# Worked Example: Refining a Nanobody Against a Flavin Reductase-Like Protein

The target was an NADPH-dependent FMN reductase-like domain-containing protein from Bacillota; the chain used may be one domain of it. The binder was a nanobody, a single antibody domain that usually grips its target through three loops, CDR1, CDR2 and CDR3. Residues are numbered sequentially along each chain, not by an antibody scheme.

Target sequence: MRNILLLNASPRPKGTSARLAGMAQEYLALRGHHAQVWHLYAHLSRPDKLLEAVRQADALIICGPCYINTYPADTVAFLEMLAERPELLHGQELYGIIQGGMPYPHTHDCGLRLLELFGASCRVAYKGGFVMGMGAILDGKPVSTLPNGKKVLRQLERFFGHVDKGEAAPASVYEAAQFRLPGVVWRLMAWRMNRSIDKELRGRGIDPRQPSPYLRPPLQLPPDRRDA

Starting binder sequence: QVQLQESGGGSVQAGGSLTLSCAASGYAIKDLGIGWFRQAPGKENEGVAAILKLGGLTTYADSVKGRFTISRDNAKDTVYLRMNSLKPEDTAIYYCASLRRSPYGYDGYLYWGQGTQVTVSS

Predicted structure:
Amino acid sequence: MRNILLLNASPRPKGTSARLAGMAQEYLALRGHHAQVWHLYAHLSRPDKLLEAVRQADALIICGPCYINTYPADTVAFLEMLAERPELLHGQELYGIIQGGMPYPHTHDCGLRLLELFGASCRVAYKGGFVMGMGAILDGKPVSTLPNGKKVLRQLERFFGHVDKGEAAPASVYEAAQFRLPGVVWRLMAWRMNRSIDKELRGRGIDPRQPSPYLRPPLQLPPDRRDA
Amino acid sequence: QVQLQESGGGSVQAGGSLTLSCAASGYAIKDLGIGWFRQAPGKENEGVAAILKLGGLTTYADSVKGRFTISRDNAKDTVYLRMNSLKPEDTAIYYCASLRRSPYGYDGYLYWGQGTQVTVSS
Repeated sequence: MRNILLLNASPRPKGTSARLAGMAQEYLALRGHHAQVWHLYAHLSRPDKLLEAVRQADALIICGPCYINTYPADTVAFLEMLAERPELLHGQELYGIIQGGMPYPHTHDCGLRLLELFGASCRVAYKGGFVMGMGAILDGKPVSTLPNGKKVLRQLERFFGHVDKGEAAPASVYEAAQFRLPGVVWRLMAWRMNRSIDKELRGRGIDPRQPSPYLRPPLQLPPDRRDA
Repeated sequence: QVQLQESGGGSVQAGGSLTLSCAASGYAIKDLGIGWFRQAPGKENEGVAAILKLGGLTTYADSVKGRFTISRDNAKDTVYLRMNSLKPEDTAIYYCASLRRSPYGYDGYLYWGQGTQVTVSS
């Protein structure tokens, strides 16, 4: 029996990342582990309890969305906080679950690279992860609603099985669940999505060709600042 | 509060079969992840099989894979453990368990049933 900390790294408490964390928790708890889900955004202003939970954990599972090829900026800030507190780290196993909107895992696997680099520089044992595309389509709904849902569920079971045993989880596990679209179909879907966005903006009197002052957020805010 | 009641235990010869039932009250079984655990005399509690609420996944201990099947019947509010090809080492008290709820899912603790004895003779 191990103490397993599942960190929901999404700002959404009930989204796809939360569902995946809940699935991992169910699997691991019903295998006899003590598995808890902690929500990063509930603790950003006062991280002391979460930091103590990391110290007490035997394994960490970071579950979150992929934003521009990696985990959200607040996740990176949290990992940096842990790196500055090496007394909390004692060789905990480290796994990742990362999900993104696009169907191709290679567009999202940089988040697992972040965890690997963290494990290489800190006293944690990176053991691999699970990358799932199409996460935005789920929007917190069951994984079975994906076109490849049965395959994704089978490969999630295999991933969770590696976590249960404290084993390395190879990339082949999630690569076997990869949903692939022909490039023409993917480009057509992207074109339709962009056209739908343009129609929405014009319907509200916004010219989509006009630059928004919010297209590029300022770089002045620290990564750990919270807008609650 | 969920309450769990096991039934279907008994004595059987090696190679035989039994089906255990876990009936839930307080919640519909479709809303619960259910696990079967067993404890043999002088041994630690072992997770045997589980059926998840989320995703409907099933999992088995390596020692029972291929011999045991877990299933859910939502109309009867019951989870079953069908045990085939029973061996003397399967002799134990079998418990069903469910995850305890919290506002953000589960808190990591289990609710336990009362247990049912399974005895497999050589």

Structures and outcomes alike were computed by a prediction model, and no experiment has confirmed any of them.

In the starting model, the binder sat mainly on a target helix containing G22, M23, Q25, E26, Y27, A29, L30 and R31. Its CDR2 covered much of that helix: L52 and L54 lay against it, T59 hydrogen-bonded to target Y27, and L57 reached a second helix at L153 and E157. Framework residue D62 formed a salt bridge with target K165. CDR3 ran along the edge of the site, from A29 and Q25 to the strand residues H34 and Q36. The site therefore mixed greasy patches with charged and polar groups. In each trial below, mutations were made to the best design so far, called the incumbent.

## 1. Trial 1: Y106->W

Binder residue Y106, in CDR3, packed against target Q25 and hydrogen-bonded to it through its own backbone. The mutation exchanged one large aromatic side chain for another.

Y106->W on the binder: predicted binding was flat against the incumbent, which stayed in place. W106 made only light contact with Q25, and in CDR2 L54 lost its packing on G22 and its backbone hydrogen bond to E26. The model gave these losses little weight, perhaps because the two aromatic side chains are broadly alike.

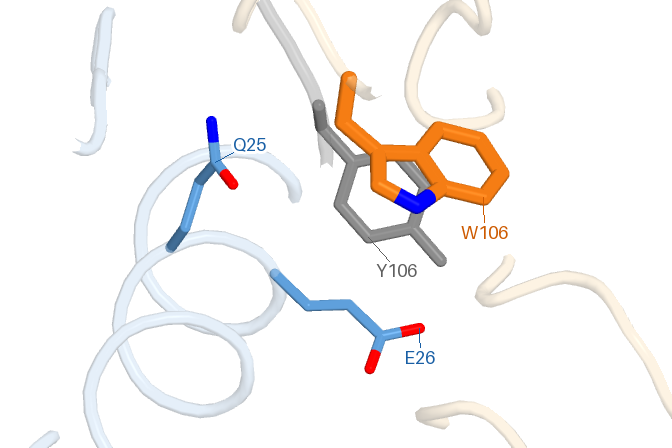
Close-up of Y106->W, with the old side chain in gray, the new one in orange and target residues Q25 and E26 in blue. Dashes in these pictures mark polar contacts in a single prediction; a bond that most other predictions lack is treated as absent in the text.

## 2. Trial 2: L99->V/Y104->S

Both positions lie in CDR3. L99 packed against target A29, whereas Y104 had no steady contact with the target. The first mutation shortened a greasy side chain; the second replaced an aromatic residue with a small polar one.

The L99->V/Y104->S variant was scored, and the computed verdict was detrimental, so the incumbent was kept. V99 touched E26, A29 and L30, and Y106 gained contacts with V37 and W38, but Y109 lost its packing on H34. The contacts do not account clearly for the result, and since the mutations came together, neither can be blamed alone.

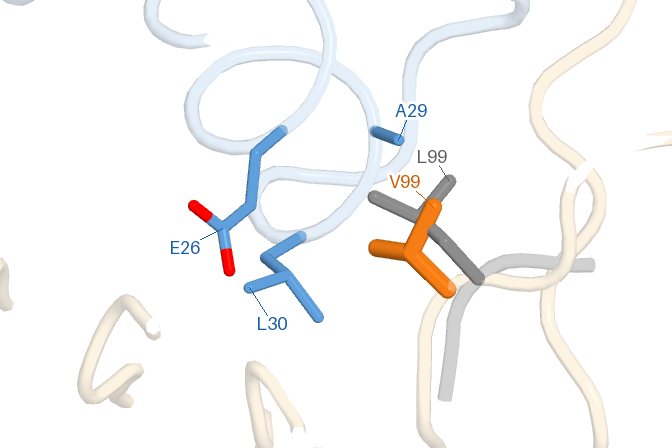
Close-up of L99->V, with target residues E26, A29 and L30.

## 3. Trial 3: L54->T

L54, in CDR2, packed on target G22, M23 and E26, and its backbone hydrogen-bonded to E26. The mutation put a smaller, partly polar side chain in place of a greasy one.

Following L54->T, the target was predicted to be bound better than by the incumbent, and the variant became the new incumbent. T54 touched R19, M23 and E26 only lightly, so the gain did not come from more contact. A likely reason is that threonine sits more comfortably than leucine beside the charged residues R19 and E26.

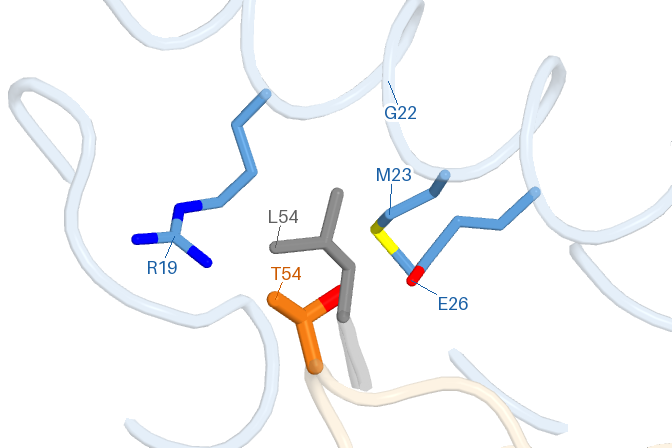
Close-up of L54->T, with target residues R19, G22, M23 and E26.

## 4. Trial 4: D107->E

D107, in CDR3, hydrogen-bonded through its backbone to target H34 and Q36. Glutamate kept the negative charge and lengthened the side chain.

So, the D107->E variant versus the incumbent: the two were predicted to bind about the same, and the incumbent stayed. E107 kept only loose contact with Q25, Q36 and V37. Elsewhere in CDR3, L99 gained packing on Q25, and R101 reached G22, packing on it and hydrogen-bonding to its backbone. These gains may have offset the loss at position 107.

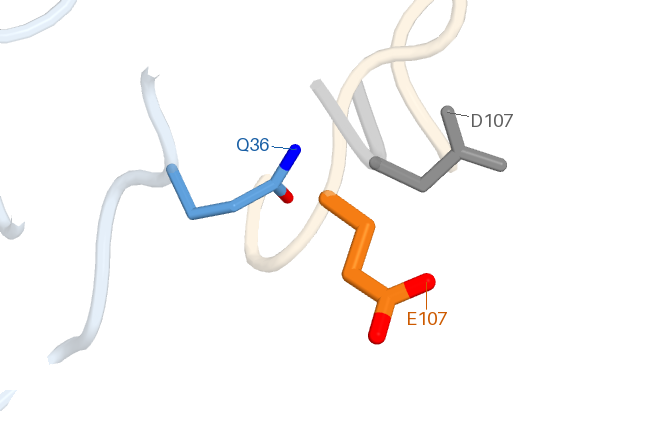
Close-up of D107->E, with target residue Q36.

## 5. Trial 5: G108->L

G108, also in CDR3, lightly touched target Q25, H33, H34, A35 and Q36. Glycine has no side chain, so the mutation added a bulky greasy group where there had been none.

G108->L on the binder: predicted binding was far down against the incumbent, which was retained. L108 packed on Q25 and E26, and L52 and L99 both gained contact with L30. In exchange, F37 lost R31 and G32, and L110 lost A29. Leucine probably suited this spot poorly because it set a greasy side chain against two polar residues.

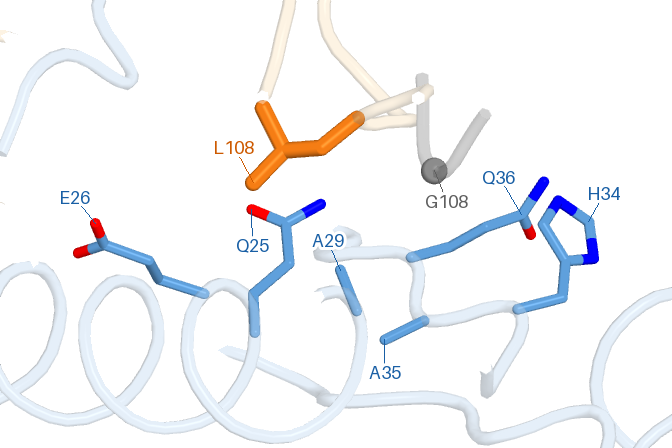
Close-up of G108->L, with target residues Q25, E26, A29, H34, A35 and Q36.

## 6. Trial 6: T59->L

T59, near the end of CDR2, packed on target Y27 and hydrogen-bonded to it. Leucine is somewhat larger and wholly greasy.

The T59->L variant was scored, and the computed verdict was strongly detrimental; the incumbent was kept. L59 still packed on Y27 and added E157, but the hydrogen bond was gone. So were the G47 backbone hydrogen bond to R31 and the salt bridge between D62 and K165. Leucine's side chain cannot hydrogen-bond, which probably explains part of the drop.

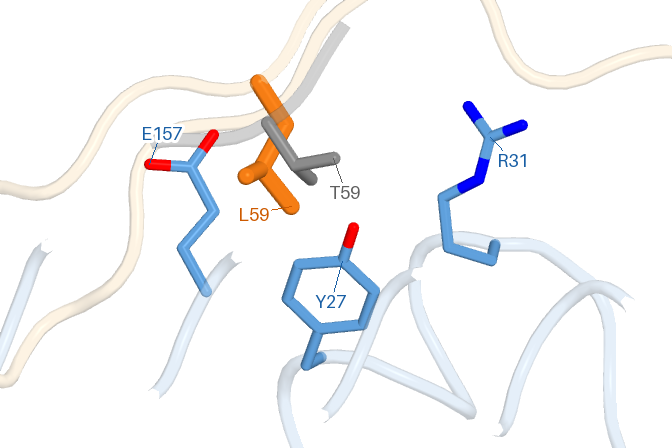
Close-up of T59->L, with target residues Y27, R31 and E157.

## 7. Trial 7: T59->W

The same threonine, with the same packing and hydrogen bond to target Y27, was next replaced by tryptophan, a much larger aromatic residue.

Following T59->W, the target was predicted to be bound worse than by the incumbent, which therefore remained. W59 packed on Y27, L30 and R31, a broader contact than threonine had made. Yet the hydrogen bond to Y27 was lost, along with the G47 bond to R31 and the D62 salt bridge with K165. The side chain's bulk probably disturbed this polar network.

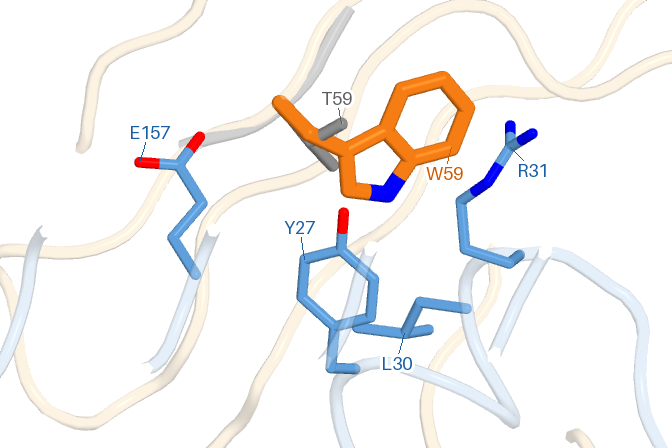
Close-up of T59->W, with the old binder laid onto the new pose and target residues Y27, L30, R31 and E157.

## 8. Trial 8: G35->D/A97->I

G35, in CDR1, and A97, at the start of CDR3, each lightly touched target L30. The mutations gave one position a charged side chain and the other a larger greasy one.

So, the G35->D/A97->I variant versus the incumbent: the variant was predicted to bind far more weakly, and it was not carried forward. The model could not place it on the target with confidence, so there were no new contacts to interpret. Both side chains were larger than those they replaced, and lack of room is a reasonable guess, but the pair cannot be separated.

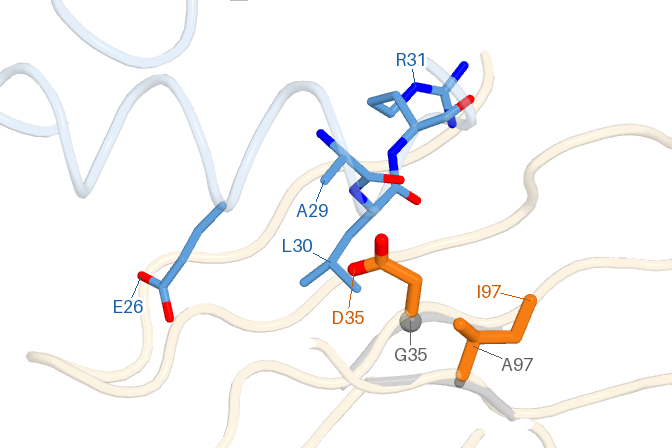
Close-up of G35->D/A97->I, with the variant laid onto the earlier design's pose and target residues E26, A29, L30 and R31.

## 9. Trial 9: G33->R/L99->F

G33, in CDR1, lightly touched target E26 and L30. L99, in CDR3, packed on E26 and A29. Arginine brought length and positive charge; phenylalanine brought an aromatic ring.

G33->R/L99->F on the binder: predicted binding was far down against the incumbent, which stayed. Again the model offered no reliable placement, leaving no contacts to explain the result. Both mutations added bulk, which may have been the trouble, but the trial does not show which one mattered.

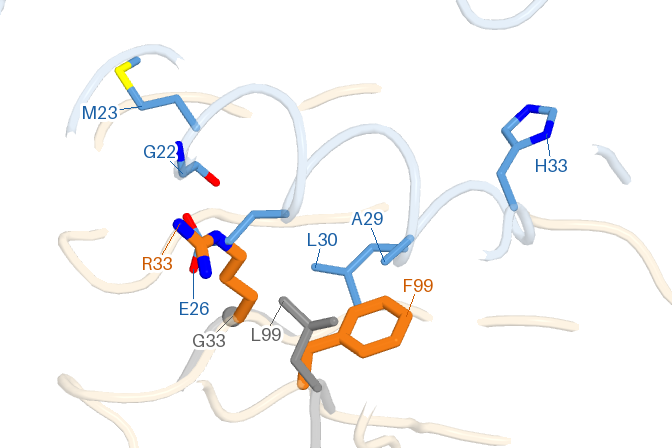
Close-up of G33->R/L99->F, with the variant laid onto the earlier design's pose and target residues G22, M23, E26, A29, L30 and H33.

## 10. Trial 10: G35->S/A97->N

This trial returned to G35 and A97, the two small residues lightly touching target L30. Serine is among the smallest replacements for glycine, and asparagine is a modest, polar one for alanine.

The G35->S/A97->N variant was scored, and the computed verdict was strongly detrimental, leaving the incumbent unchanged. Its position on the target was too uncertain to read contacts from. Both new side chains were polar and larger than the old ones, either of which could sit badly near L30; the two effects remain tangled.

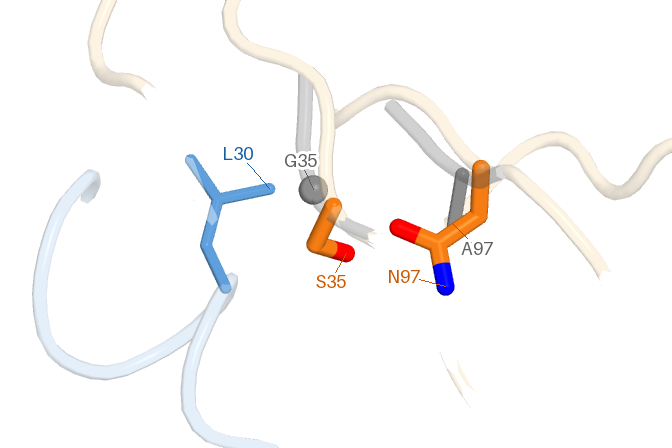
Close-up of G35->S/A97->N, with target residue L30.

## 11. Trial 11: G35->F

Here G35 was changed alone. Its light contact with target L30 was the starting point, and phenylalanine put a large greasy ring there.

Following G35->F, the target was predicted to be bound far worse than by the incumbent, which was kept. No trustworthy pose emerged. Because phenylalanine is greasy, like L30, a polarity mismatch is an unlikely cause; size is the likelier one.

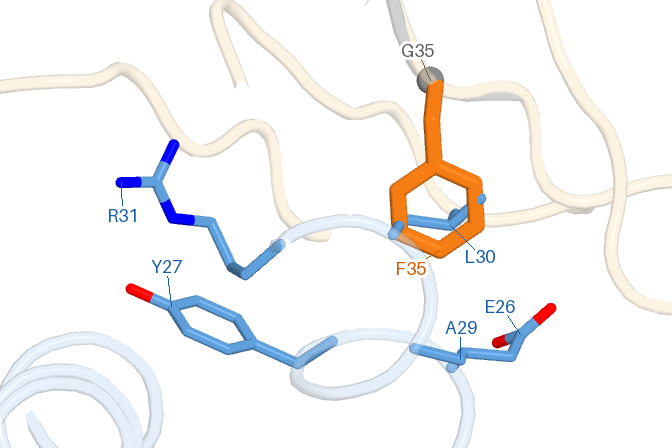
Close-up of G35->F, with the variant laid onto the earlier design's pose and target residues E26, Y27, A29, L30 and R31.

## 12. Trial 12: G55->D

G55, in CDR2 beside T54, lightly touched target L153. Aspartate introduced a short side chain with a negative charge.

So, the G55->D variant versus the incumbent: the variant was predicted to bind tighter, and it became the new incumbent. D55 formed a salt bridge with R19, hydrogen-bonded to the backbone of V143 and S144, and packed on M23, P142, V143 and L153. T59 also gained a hydrogen bond to E157. The pairing of opposite charges between D55 and R19 probably contributed.

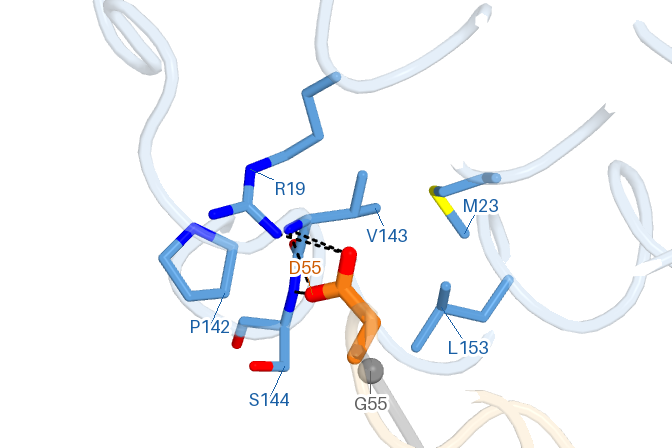
Close-up of G55->D, with target residues R19, M23, P142, V143, S144 and L153.

## 13. Trial 13: L57->F

L57, in CDR2, packed on target Y27, L153 and E157. Phenylalanine kept the greasy character but was larger and aromatic.

L57->F on the binder: predicted binding was down against the incumbent, which was retained. F57 touched more of the target, adding L156 and F160. Meanwhile D55 lost its salt bridge with R19, and T59 lost its hydrogen bond and packing with E157. The larger ring may have unsettled these neighbors.

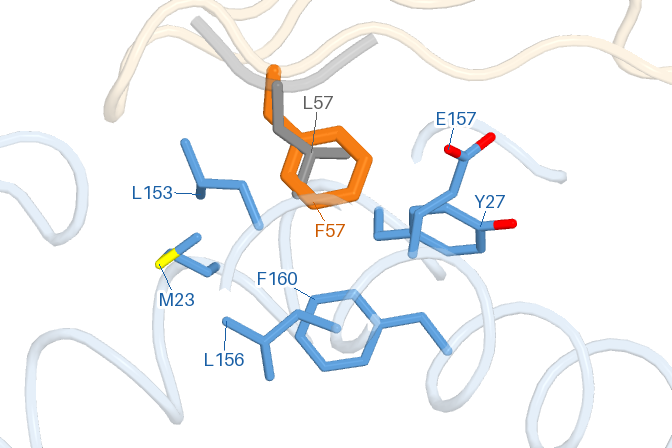
Close-up of L57->F, with target residues M23, Y27, L153, L156, E157 and F160.

## 14. Trial 14: G33->A/K53->A

G33, in CDR1, lightly touched target E26 and L30. K53, in CDR2, hydrogen-bonded to E26 through its backbone. One mutation added a single methyl group; the other removed a long charged side chain.

The G33->A/K53->A variant was scored, and the computed verdict was beneficial, making it the new incumbent. A33 packed on E26, and A53 kept the backbone hydrogen bond, which does not depend on lysine's side chain. L99 lost contact with L30, and Y106 lost its bond to Q25. The gain belongs to the pair, with no way to divide it.

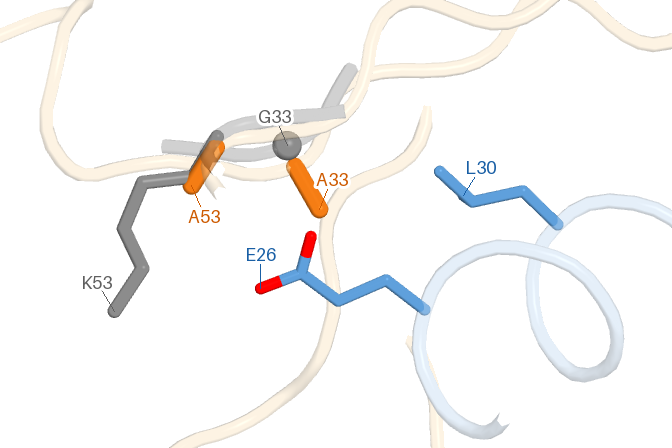
Close-up of G33->A/K53->A, with target residues E26 and L30.

## 15. Trial 15: L52->F

L52, in CDR2, packed on target M23, E26 and Y27. The mutation replaced a compact greasy side chain with a larger aromatic one.

Following L52->F, the target was predicted to be bound far worse than by the incumbent, which stayed. F52 packed on the same three residues, but T59 lost its hydrogen bonds to Y27 and E157. The extra size may have disturbed that neighbor, though the listed contacts hardly seem enough to explain so large a drop.

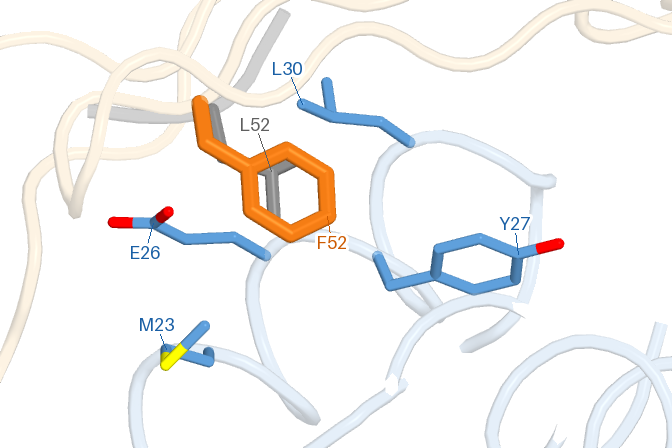
Close-up of L52->F, with target residues M23, E26, Y27 and L30.

## 16. Trial 16: L57->M

L57, still packed on target Y27, L153 and E157, was this time replaced by methionine, which is greasy like leucine but unbranched and flexible.

So, the L57->M variant versus the incumbent: the two were predicted to bind about the same, and the incumbent was kept. M57 also reached L156 and F160, and Y106 regained its backbone hydrogen bond to Q25. Against this, T54 lost its hydrogen bond to E26, and D55 its salt bridge with R19. Gains and losses may have roughly cancelled.

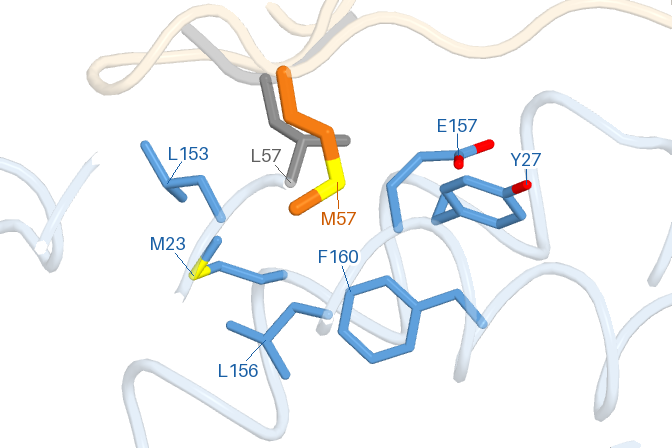
Close-up of L57->M, with target residues M23, Y27, L153, L156, E157 and F160.

## The Final Design

The best design overall was the incumbent from trial 14, carrying L54->T, G55->D, G33->A and K53->A. It was predicted to bind far better than the starting nanobody.

Final binder sequence: QVQLQESGGGSVQAGGSLTLSCAASGYAIKDLAIGWFRQAPGKENEGVAAILATDGLTTYADSVKGRFTISRDNAKDTVYLRMNSLKPEDTAIYYCASLRRSPYGYDGYLYWGQGTQVTVSS

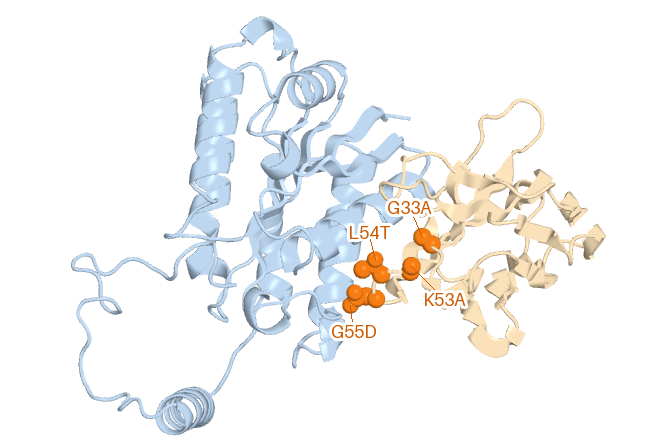
The whole final complex, with the target in pale blue, the binder in pale orange and the side chains that differ from the start as orange spheres.

## What This Target Wants from a Binder

The predictions favor a CDR2 that matches the site's mixed chemistry. Positions 52 and 57 carry greasy contacts with the target's helices. Leucine served well at both; methionine was tolerated at 57, while phenylalanine was unfavorable at either. Position 59 favors threonine, which can hydrogen-bond to Y27 and E157; leucine and tryptophan both lost that bond and scored worse. Near R19 and E26, threonine at 54 was preferred to leucine, and aspartate at 55 to glycine, the latter gaining a salt bridge with R19.

Where the binder lies close to L30, the predictions favor staying small. Every variant with a larger residue at 35 fared far worse, though only phenylalanine was tested there alone. A97 was changed only alongside G35, so its own limits are unknown. Alanine at 33 and at 53 was favorable as a pair, but their separate effects are unresolved.

In CDR3, glycine at 108 was much preferred to leucine. Positions 106 and 107 tolerated close relatives of their original residues, tryptophan and glutamate. L99 was changed only in pairs, so its role remains uncertain. D62 was never mutated, but its salt bridge with K165 vanished in both poorer variants at 59, which makes it sensible to preserve.

The broader lesson is that more contact did not reliably mean a better prediction. F57 and W59 both touched more of the target, yet scored worse as polar contacts nearby were lost. For this site, the predictions favor modest side chains that match their surroundings and leave neighboring interactions intact.